# Substitutions in a minibinder against a tyrosine recombinase

The starting design is a 75-residue minibinder that rests its second and third helices against a tyrosine recombinase from Enterobacterales.

Target sequence, possibly a single domain: MPNRRYLTESEVHRLLVAAKQGRNPERDCCLIWMCYIHGCRVSEISHWRLSDVDFASECIYIHRLKNGFSTIHPLYPIEKEVLFSWIAKRSSYKNAESDWVFLSRNGNRISRQVMTPTY

Starting binder: QLSVEEQIEKLVKKAKKIIKERKKRGRSAARLRADQIILEYFEYALEKIKTMSDKEAKEILLKILKIYLKIWKKQ

Folding the sequences together gives this model.
């Protein structure tokens, strides 16, 4: 039920367990941590670009289309670890020339269905 | 007999050279950005291990080396 925009702690735990057993554990674990820490929906995070990640400055530039807000968020240690693991694996996905951080196996920008099979 | 720190520094140096060569050969901007993110993690790890036990630092080195070989030695 999508009556909440953001993940709770118990939802995070369940999703991480499921992701580690799935076909894309590095991608999905990274996605879950980013949703949780930044309070973003998958539909927002699916639009993140590699060019907006500034690992050297330990931040990410998040573009929010609603109201036109753009914010700079710190990258916490767990985010650095899961992002490193995912980006290393991402090189083997189709269409890794795309600037989207998160890719489907088919090389497309990921969709909401990756984490929440409702809708 | 290189220390863990010296081994990671050596990998960072090699990776920087490879990234420069990939840029010259026309590697896509997105793939270069991904390469750069991985390099920046290595540099972050280099600082992180300064406060770790030797065992923990060696685990980081093995993780970094595995990824280095996957990403940059397959050229």
């Amino acid at each position: 039920m999508p009556n909440r925009r953001y993940l709770t702690e118990s939802e995070v735990h369940r999703l991480l367990v499921a992701a580690k057993q799935g076909r894309n554990p590095e991608r999905d674990c990274c996605l879950i941590w980013m949703c949780y820490i930044h309070g973003c929906r998958v539909s927002e995070i699916s639009h993140w670009r590699l060019s907006d990640v500034d690992f050297a400055s330990e931040c990410i530039y998040i573009h929010r289309l609603k109201n036109g807000f753009s914010t700079i968020h710190p990258l916490y240690p767990i985010e650095k670890e899961v992002l490193f693991s995912w980006i290393a694996k991402r090189s083997s996905y189709k269409n890794a020339e795309s600037d989207w951080v998160f890719l489907s196996r088919n090389g497309n920008r990921i969709s909401r269905q990756v984490m929440t099979p409702t809708y | 007999q290189l220390s863990v720190e010296e081994q990671i520094e050596k990998l960072v140096k090699k990776a920087k050279k490879i990234i420069k060569e990939r840029k010259k050969r026309g590697r896509s901007a997105a793939r270069l950005r991904a390469d750069q993110i991985i390099l920046e993690y290595f540099e972050y790890a280099l600082e992180k291990i300064k406060t770790m036990s030797d065992k923990e630092a060696k685990e980081i080195l093995l993780k970094i080396l595995k990824i280095y070989l996957k990403i940059w030695k397959k050229q």

The binder's second helix lays I37, I38, Y41, F42 and Y44 across a hydrophobic patch formed by target V53, F55, F84, I87 and A88. Its third helix adds K63, I67 and I71. Nearby, target E81 and E97 form salt bridges with the binder.

All structures and outcomes here come from prediction, and none is measured in a lab. Each design is compared with its parent, the best design so far.

## S to D at position 28, I to F at position 37

The binder's loop residue S28 touches target E97, while I37 rests on target V53 and I87. The design comes out far behind in the prediction, with no reliable pose. Aspartate may repel E97, or the ring may crowd the patch.

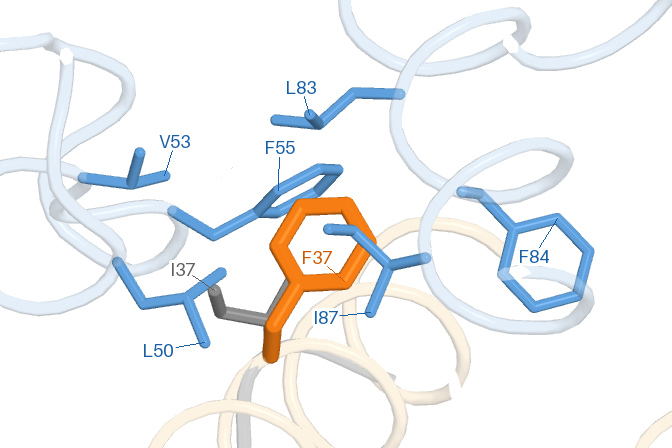
I to F at position 37, overlaid on the parent's pose near target V53 and I87, with the old side chain gray, the new orange and target residues blue. The close-ups each come from a single predicted structure, whose polar contacts are dashed; the description keeps to bonds found in a majority of the models.

## I to W at position 38, F to I at position 42

Both original residues contact target F84, and I38 also reaches target I87 and A88. The prediction puts this pair far behind and cannot place the binder confidently. Tryptophan may be too bulky, and losing F42's ring may also cost packing.

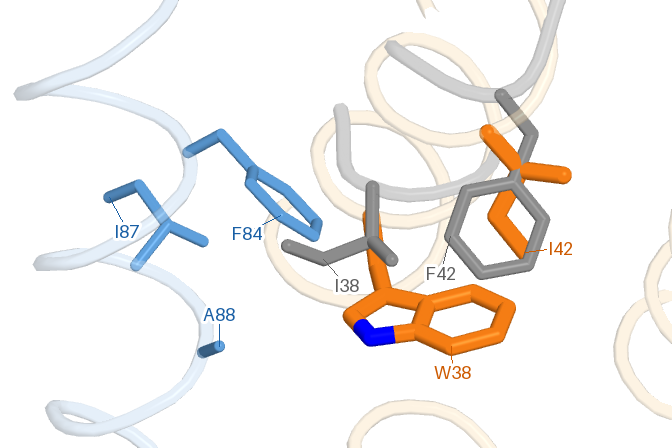
W38 and I42, overlaid on the parent's pose beside target F84, I87 and A88.

## I to Y at position 38, I to A at position 67

These isoleucines meet target F84 and A88 from different helices. Again the design falls far behind, without a dependable pose. Plausibly, tyrosine overfills one space while alanine leaves a gap in the other.

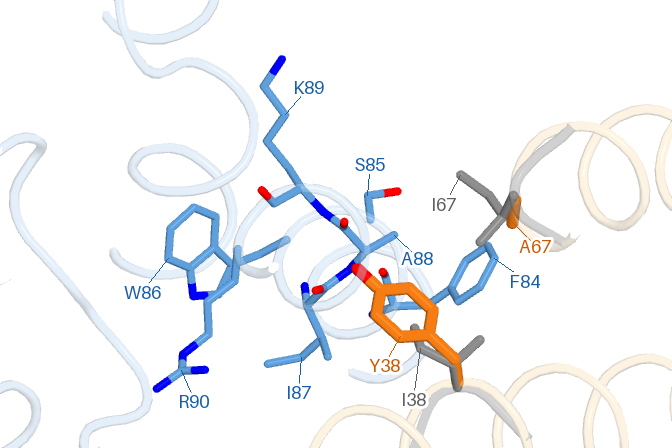
Y38 and A67, overlaid on the parent's pose near target F84 and A88.

## K to M at position 63, I to W at position 67

K63 forms a salt bridge with target E81 and, like I67, touches target F84. The result trails far behind the parent, its placement uncertain. Methionine cannot keep the salt bridge, and tryptophan may not fit.

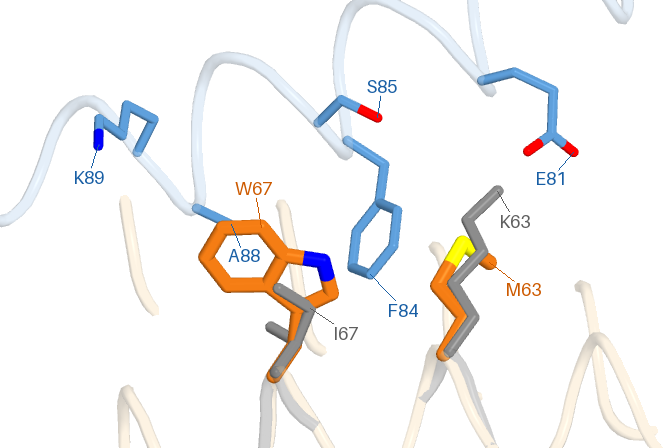
M63 and W67, overlaid on the parent's pose by target E81, F84 and A88.

## R to I at position 31, K to R at position 63

Early in the second helix, R31 touches target A96 and pairs with target E97, while K63 pairs with target E81. This design comes out ahead in the prediction and becomes the parent.

I31 keeps the packing without the salt bridge. R63 retains lysine's contacts and adds hydrogen bonds to target S85 and the E81 backbone. Arginine's extra hydrogen-bond donors may explain the gain, though neither substitution is tested alone.

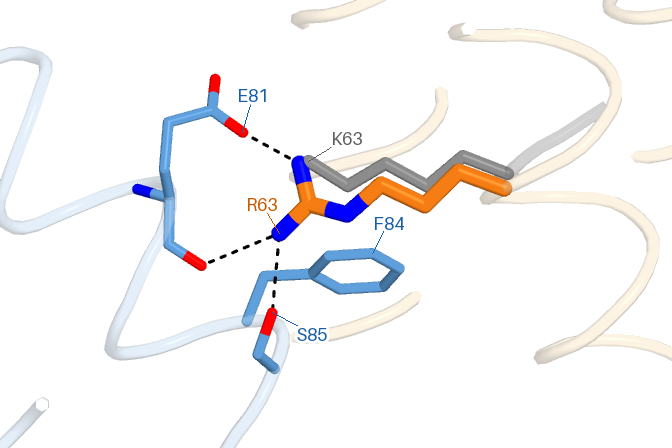
K to R at position 63, with target E81, F84 and S85.

## E to D at position 40, I to V at position 67

E40, on the second helix, lies against target F55 and A56 and hydrogen-bonds to the A56 backbone. I67 covers target F84 and A88. The pair moves ahead in the prediction, and both substitutions carry forward.

Each shorter side chain keeps its contacts, while binder I37 loses one it had with target F55. The fit may be snugger, but the contacts do not explain the gain.

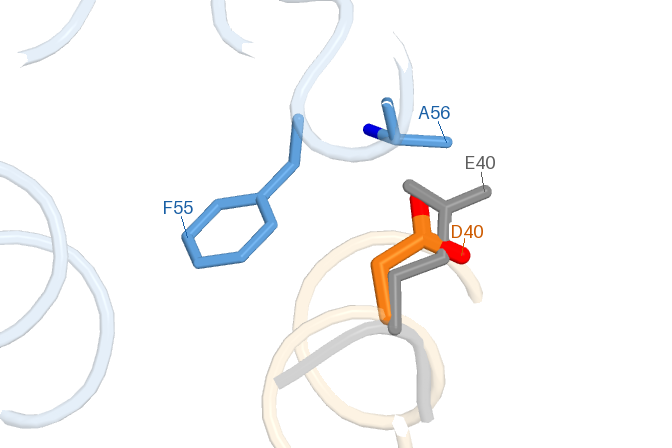
E to D at position 40, with target F55 and A56.

## K to N at position 70, I to V at position 71

On the third helix, K70 sits near the like charge of target K89, and I71 touches target A88. The design finishes about level, so the parent stays.

N70 makes no lasting contact, V71 still reaches A88, and binder I38 loses target F84 and A88. Any relief from repulsion may be small, or offset by lost packing.

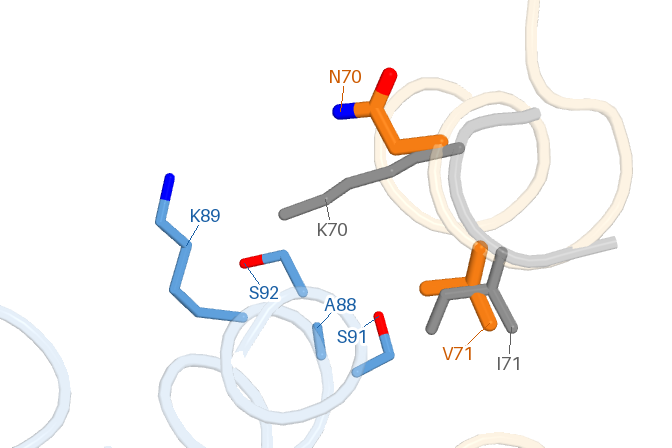
N70 and V71, with target A88 and K89.

## Y to G at position 41, R to K at position 63

Y41 lies against target F55, E81 and F84 and hydrogen-bonds to E81, which R63 also engages. This one comes out behind in the prediction.

G41 only grazes F55 and F84, and K63 holds no stable contact, although binder I37 regains F55. Losing both the ring and these bonds to E81 probably accounts for the drop.

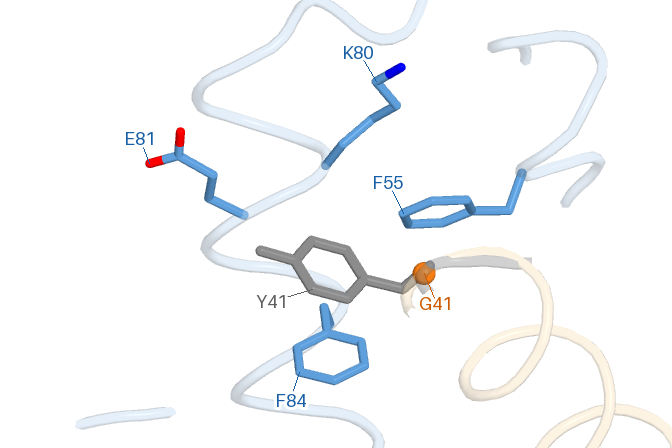
Y to G at position 41, with target F55, E81 and F84.

## A to L at position 30, R to Q at position 33

Early in the parent's second helix, A30 touches target E97 and D99, while R33 contacts target L50 and S51 and forms a salt bridge with D99. The prediction places the design behind.

L30 adds target S98, and Q33 trades the salt bridge for hydrogen bonds to the backbone of target L50 and V53. Binder S28 and I31 lose target E97 and A96, respectively, so leucine may be nudging this end away.

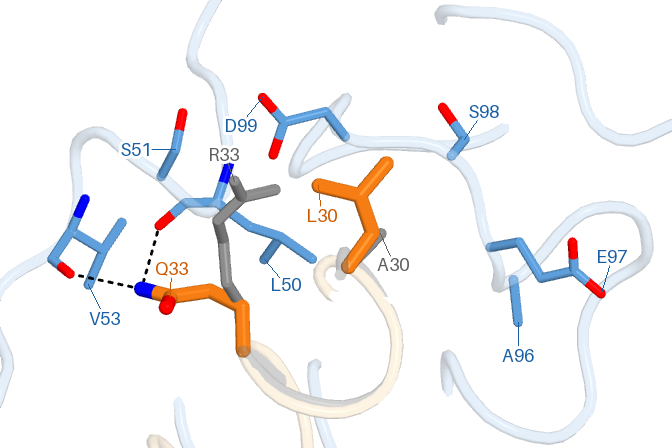
L30 and Q33, with target L50, V53, E97 and D99.

## I to T at position 31, I to L at position 38

I31 rests on target A96 and E97, and I38 on target F84, I87 and A88. The outcome is roughly a tie, and the parent is kept.

T31 merely brushes E97, whereas L38 preserves isoleucine's contacts. This suggests that packing at 31 matters little and that 38 accepts a similarly sized aliphatic residue.

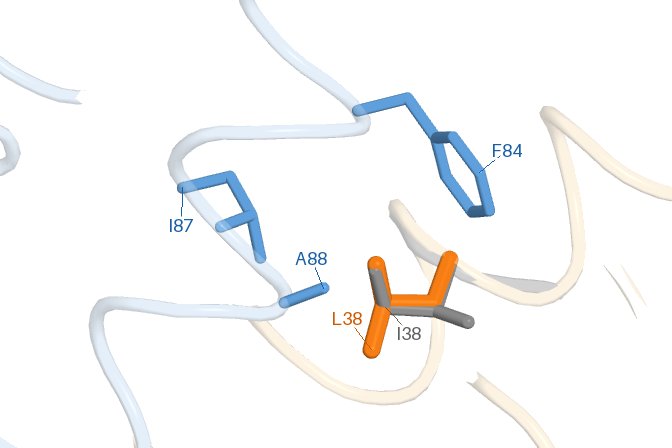
I to L at position 38, with target F84, I87 and A88.

## R to L at position 33, I to V at position 71

R33 touches target L50 and S51 and pairs with target D99, while I71 meets target A88. Neither ahead nor behind, this design leaves the parent in place.

Both new residues keep their packing, but the salt bridge goes, and binder I38 again loses target F84 and A88. The D99 bridge therefore looks dispensable.

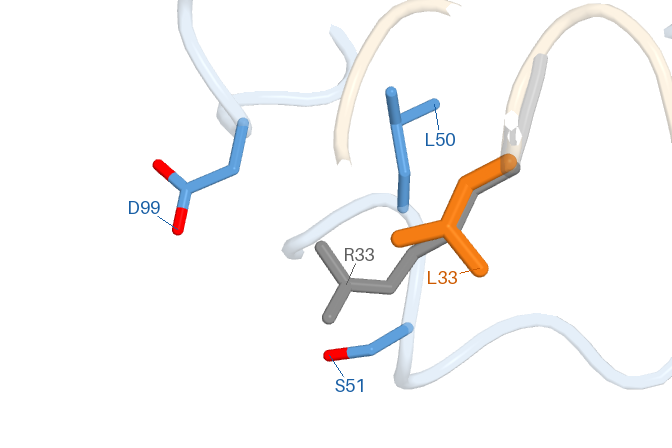
R to L at position 33, with target L50, S51 and D99.

## Y to A at position 41, I to F at position 71

Y41 spans target F55, E81 and F84, and I71 sits on target A88. The design lands far behind, with no trustworthy pose. Alanine cannot cover the ring's surface, but since the glycine design suffers less, bulk at 71 may add to the damage.

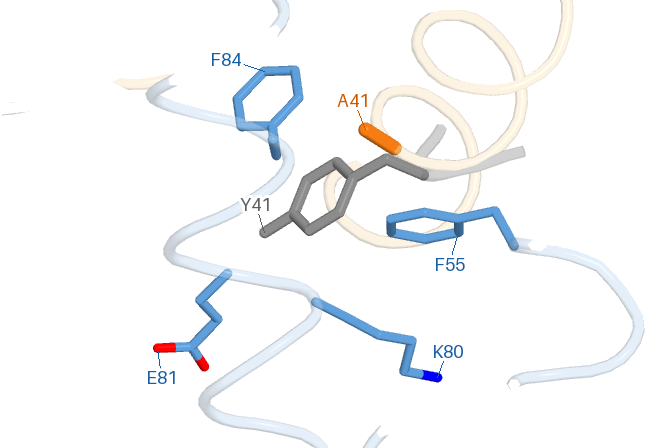
Y to A at position 41, with target F55, E81 and F84.

## I to V at position 37, I to M at position 71

I37 contacts target V53 and I87, and I71 contacts target A88. The prediction is essentially unchanged, and the parent stands.

V37 keeps only I87, while M71 still meets A88. Both sites seem to tolerate modest changes among nonaromatic, hydrophobic side chains.

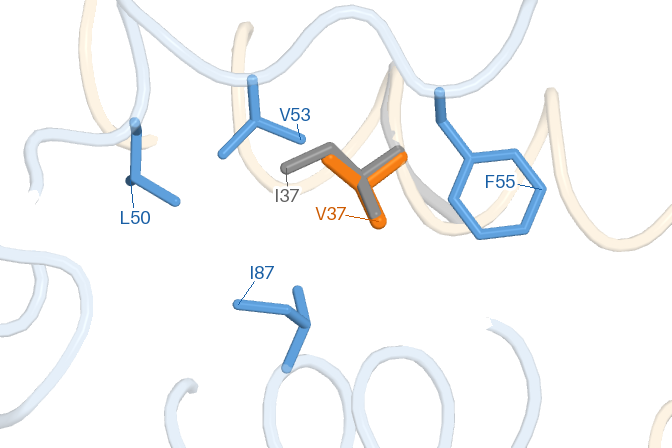
I to V at position 37, with target V53 and I87.

## Y to L at position 41, Y to F at position 44

Both tyrosines touch target F55, with Y41 also bonding to target E81 and Y44 reaching target K80. This pair comes out far behind in the prediction, and no clear pose emerges. Leucine probably cannot replace Y41's ring and hydroxyl, though Y44's hydroxyl may matter too.

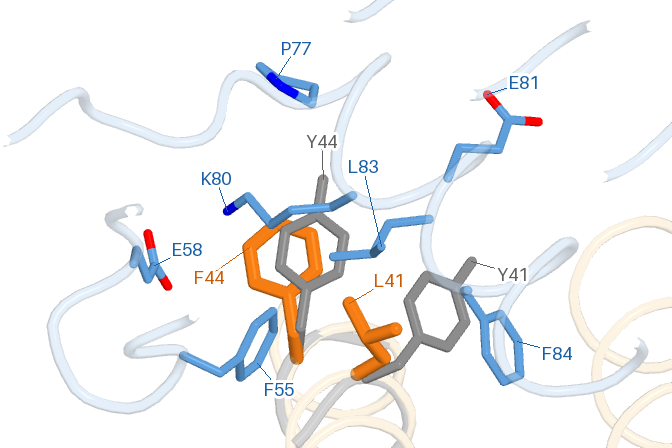
L41 and F44, with target F55, K80, E81 and F84.

## A to E at position 30, I to K at position 37

A30 lies against target E97 and D99, and I37 against target V53 and I87. The design drops far behind, without a confident placement. Glutamate likely repels its acidic neighbors, and lysine would bring a charge into the hydrophobic patch.

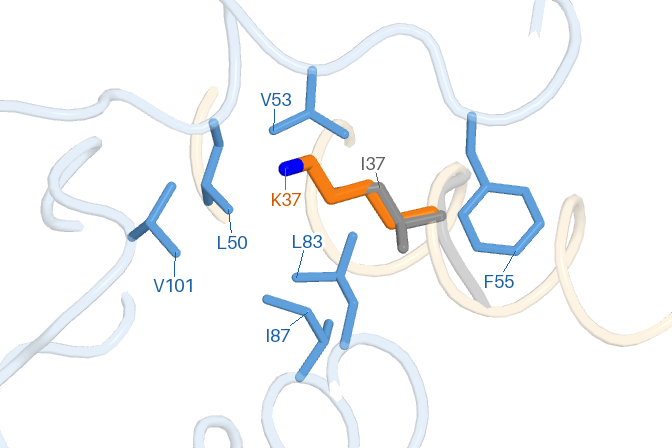
I to K at position 37, overlaid on the parent's pose near target V53, F55 and I87.

## I to L at position 37, V to A at position 67

I37 leans on target V53 and I87, and V67 on target F84 and A88. In the prediction, the design ends up behind its parent.

L37 adds target F55, but A67 has no consistent contact. Among other shifts, binder L65 gains target F84, while binder Y41 loses its hydrogen bond to target E81. Alanine may be too short to hold the third helix in position.

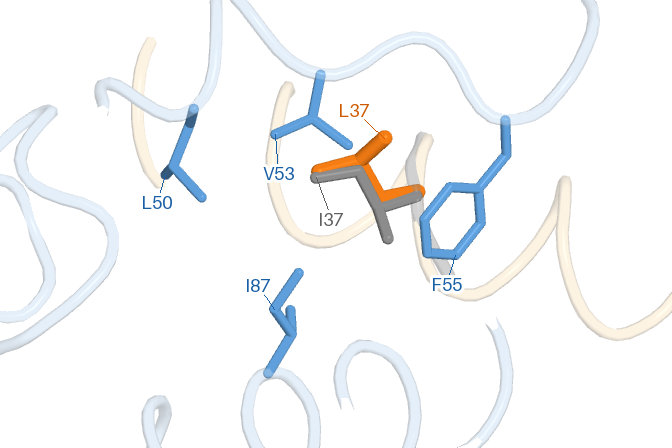
I to L at position 37, with target V53, F55 and I87.

## What this target wants from a binder

The best design combines R to I at position 31, E to D at position 40, K to R at position 63 and I to V at position 67. It comes out far ahead of the start in the prediction, with a confidently modelled interface.

Final binder: QLSVEEQIEKLVKKAKKIIKERKKRGRSAAILRADQIILDYFEYALEKIKTMSDKEAKEILLRILKVYLKIWKKQ

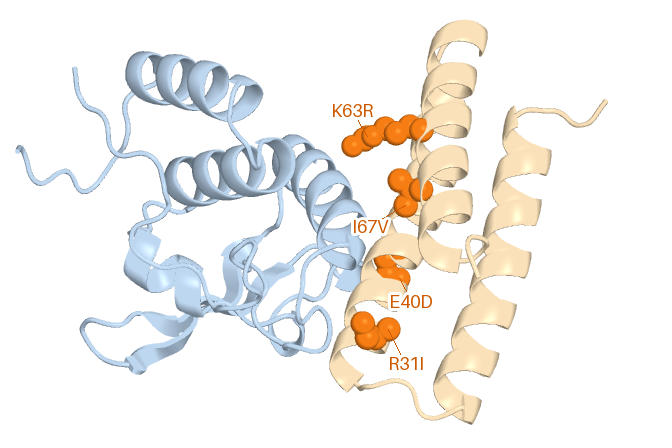
The final complex, with the target pale blue, the binder pale orange and the substituted side chains as orange spheres.

Because substitutions come in pairs, preferences at single positions are inferences. The predictions favor medium-sized aliphatic side chains over the target's hydrophobic patch: isoleucine or valine at binder position 37, isoleucine or leucine at 38, and valine at 67. They also favor tyrosine at 41 and arginine at 63, each combining packing on target F84 with polar bonds to target E81, and aspartate at 40 against the target's A56 backbone. Binder positions 31, 33, 70 and 71 appear more forgiving.

The predictions disfavor designs with aromatic rings at 37, 38, 67 or possibly 71, alanine at 67, lysine at 37, a bulky or acidic residue at 30, or the loss of Y41.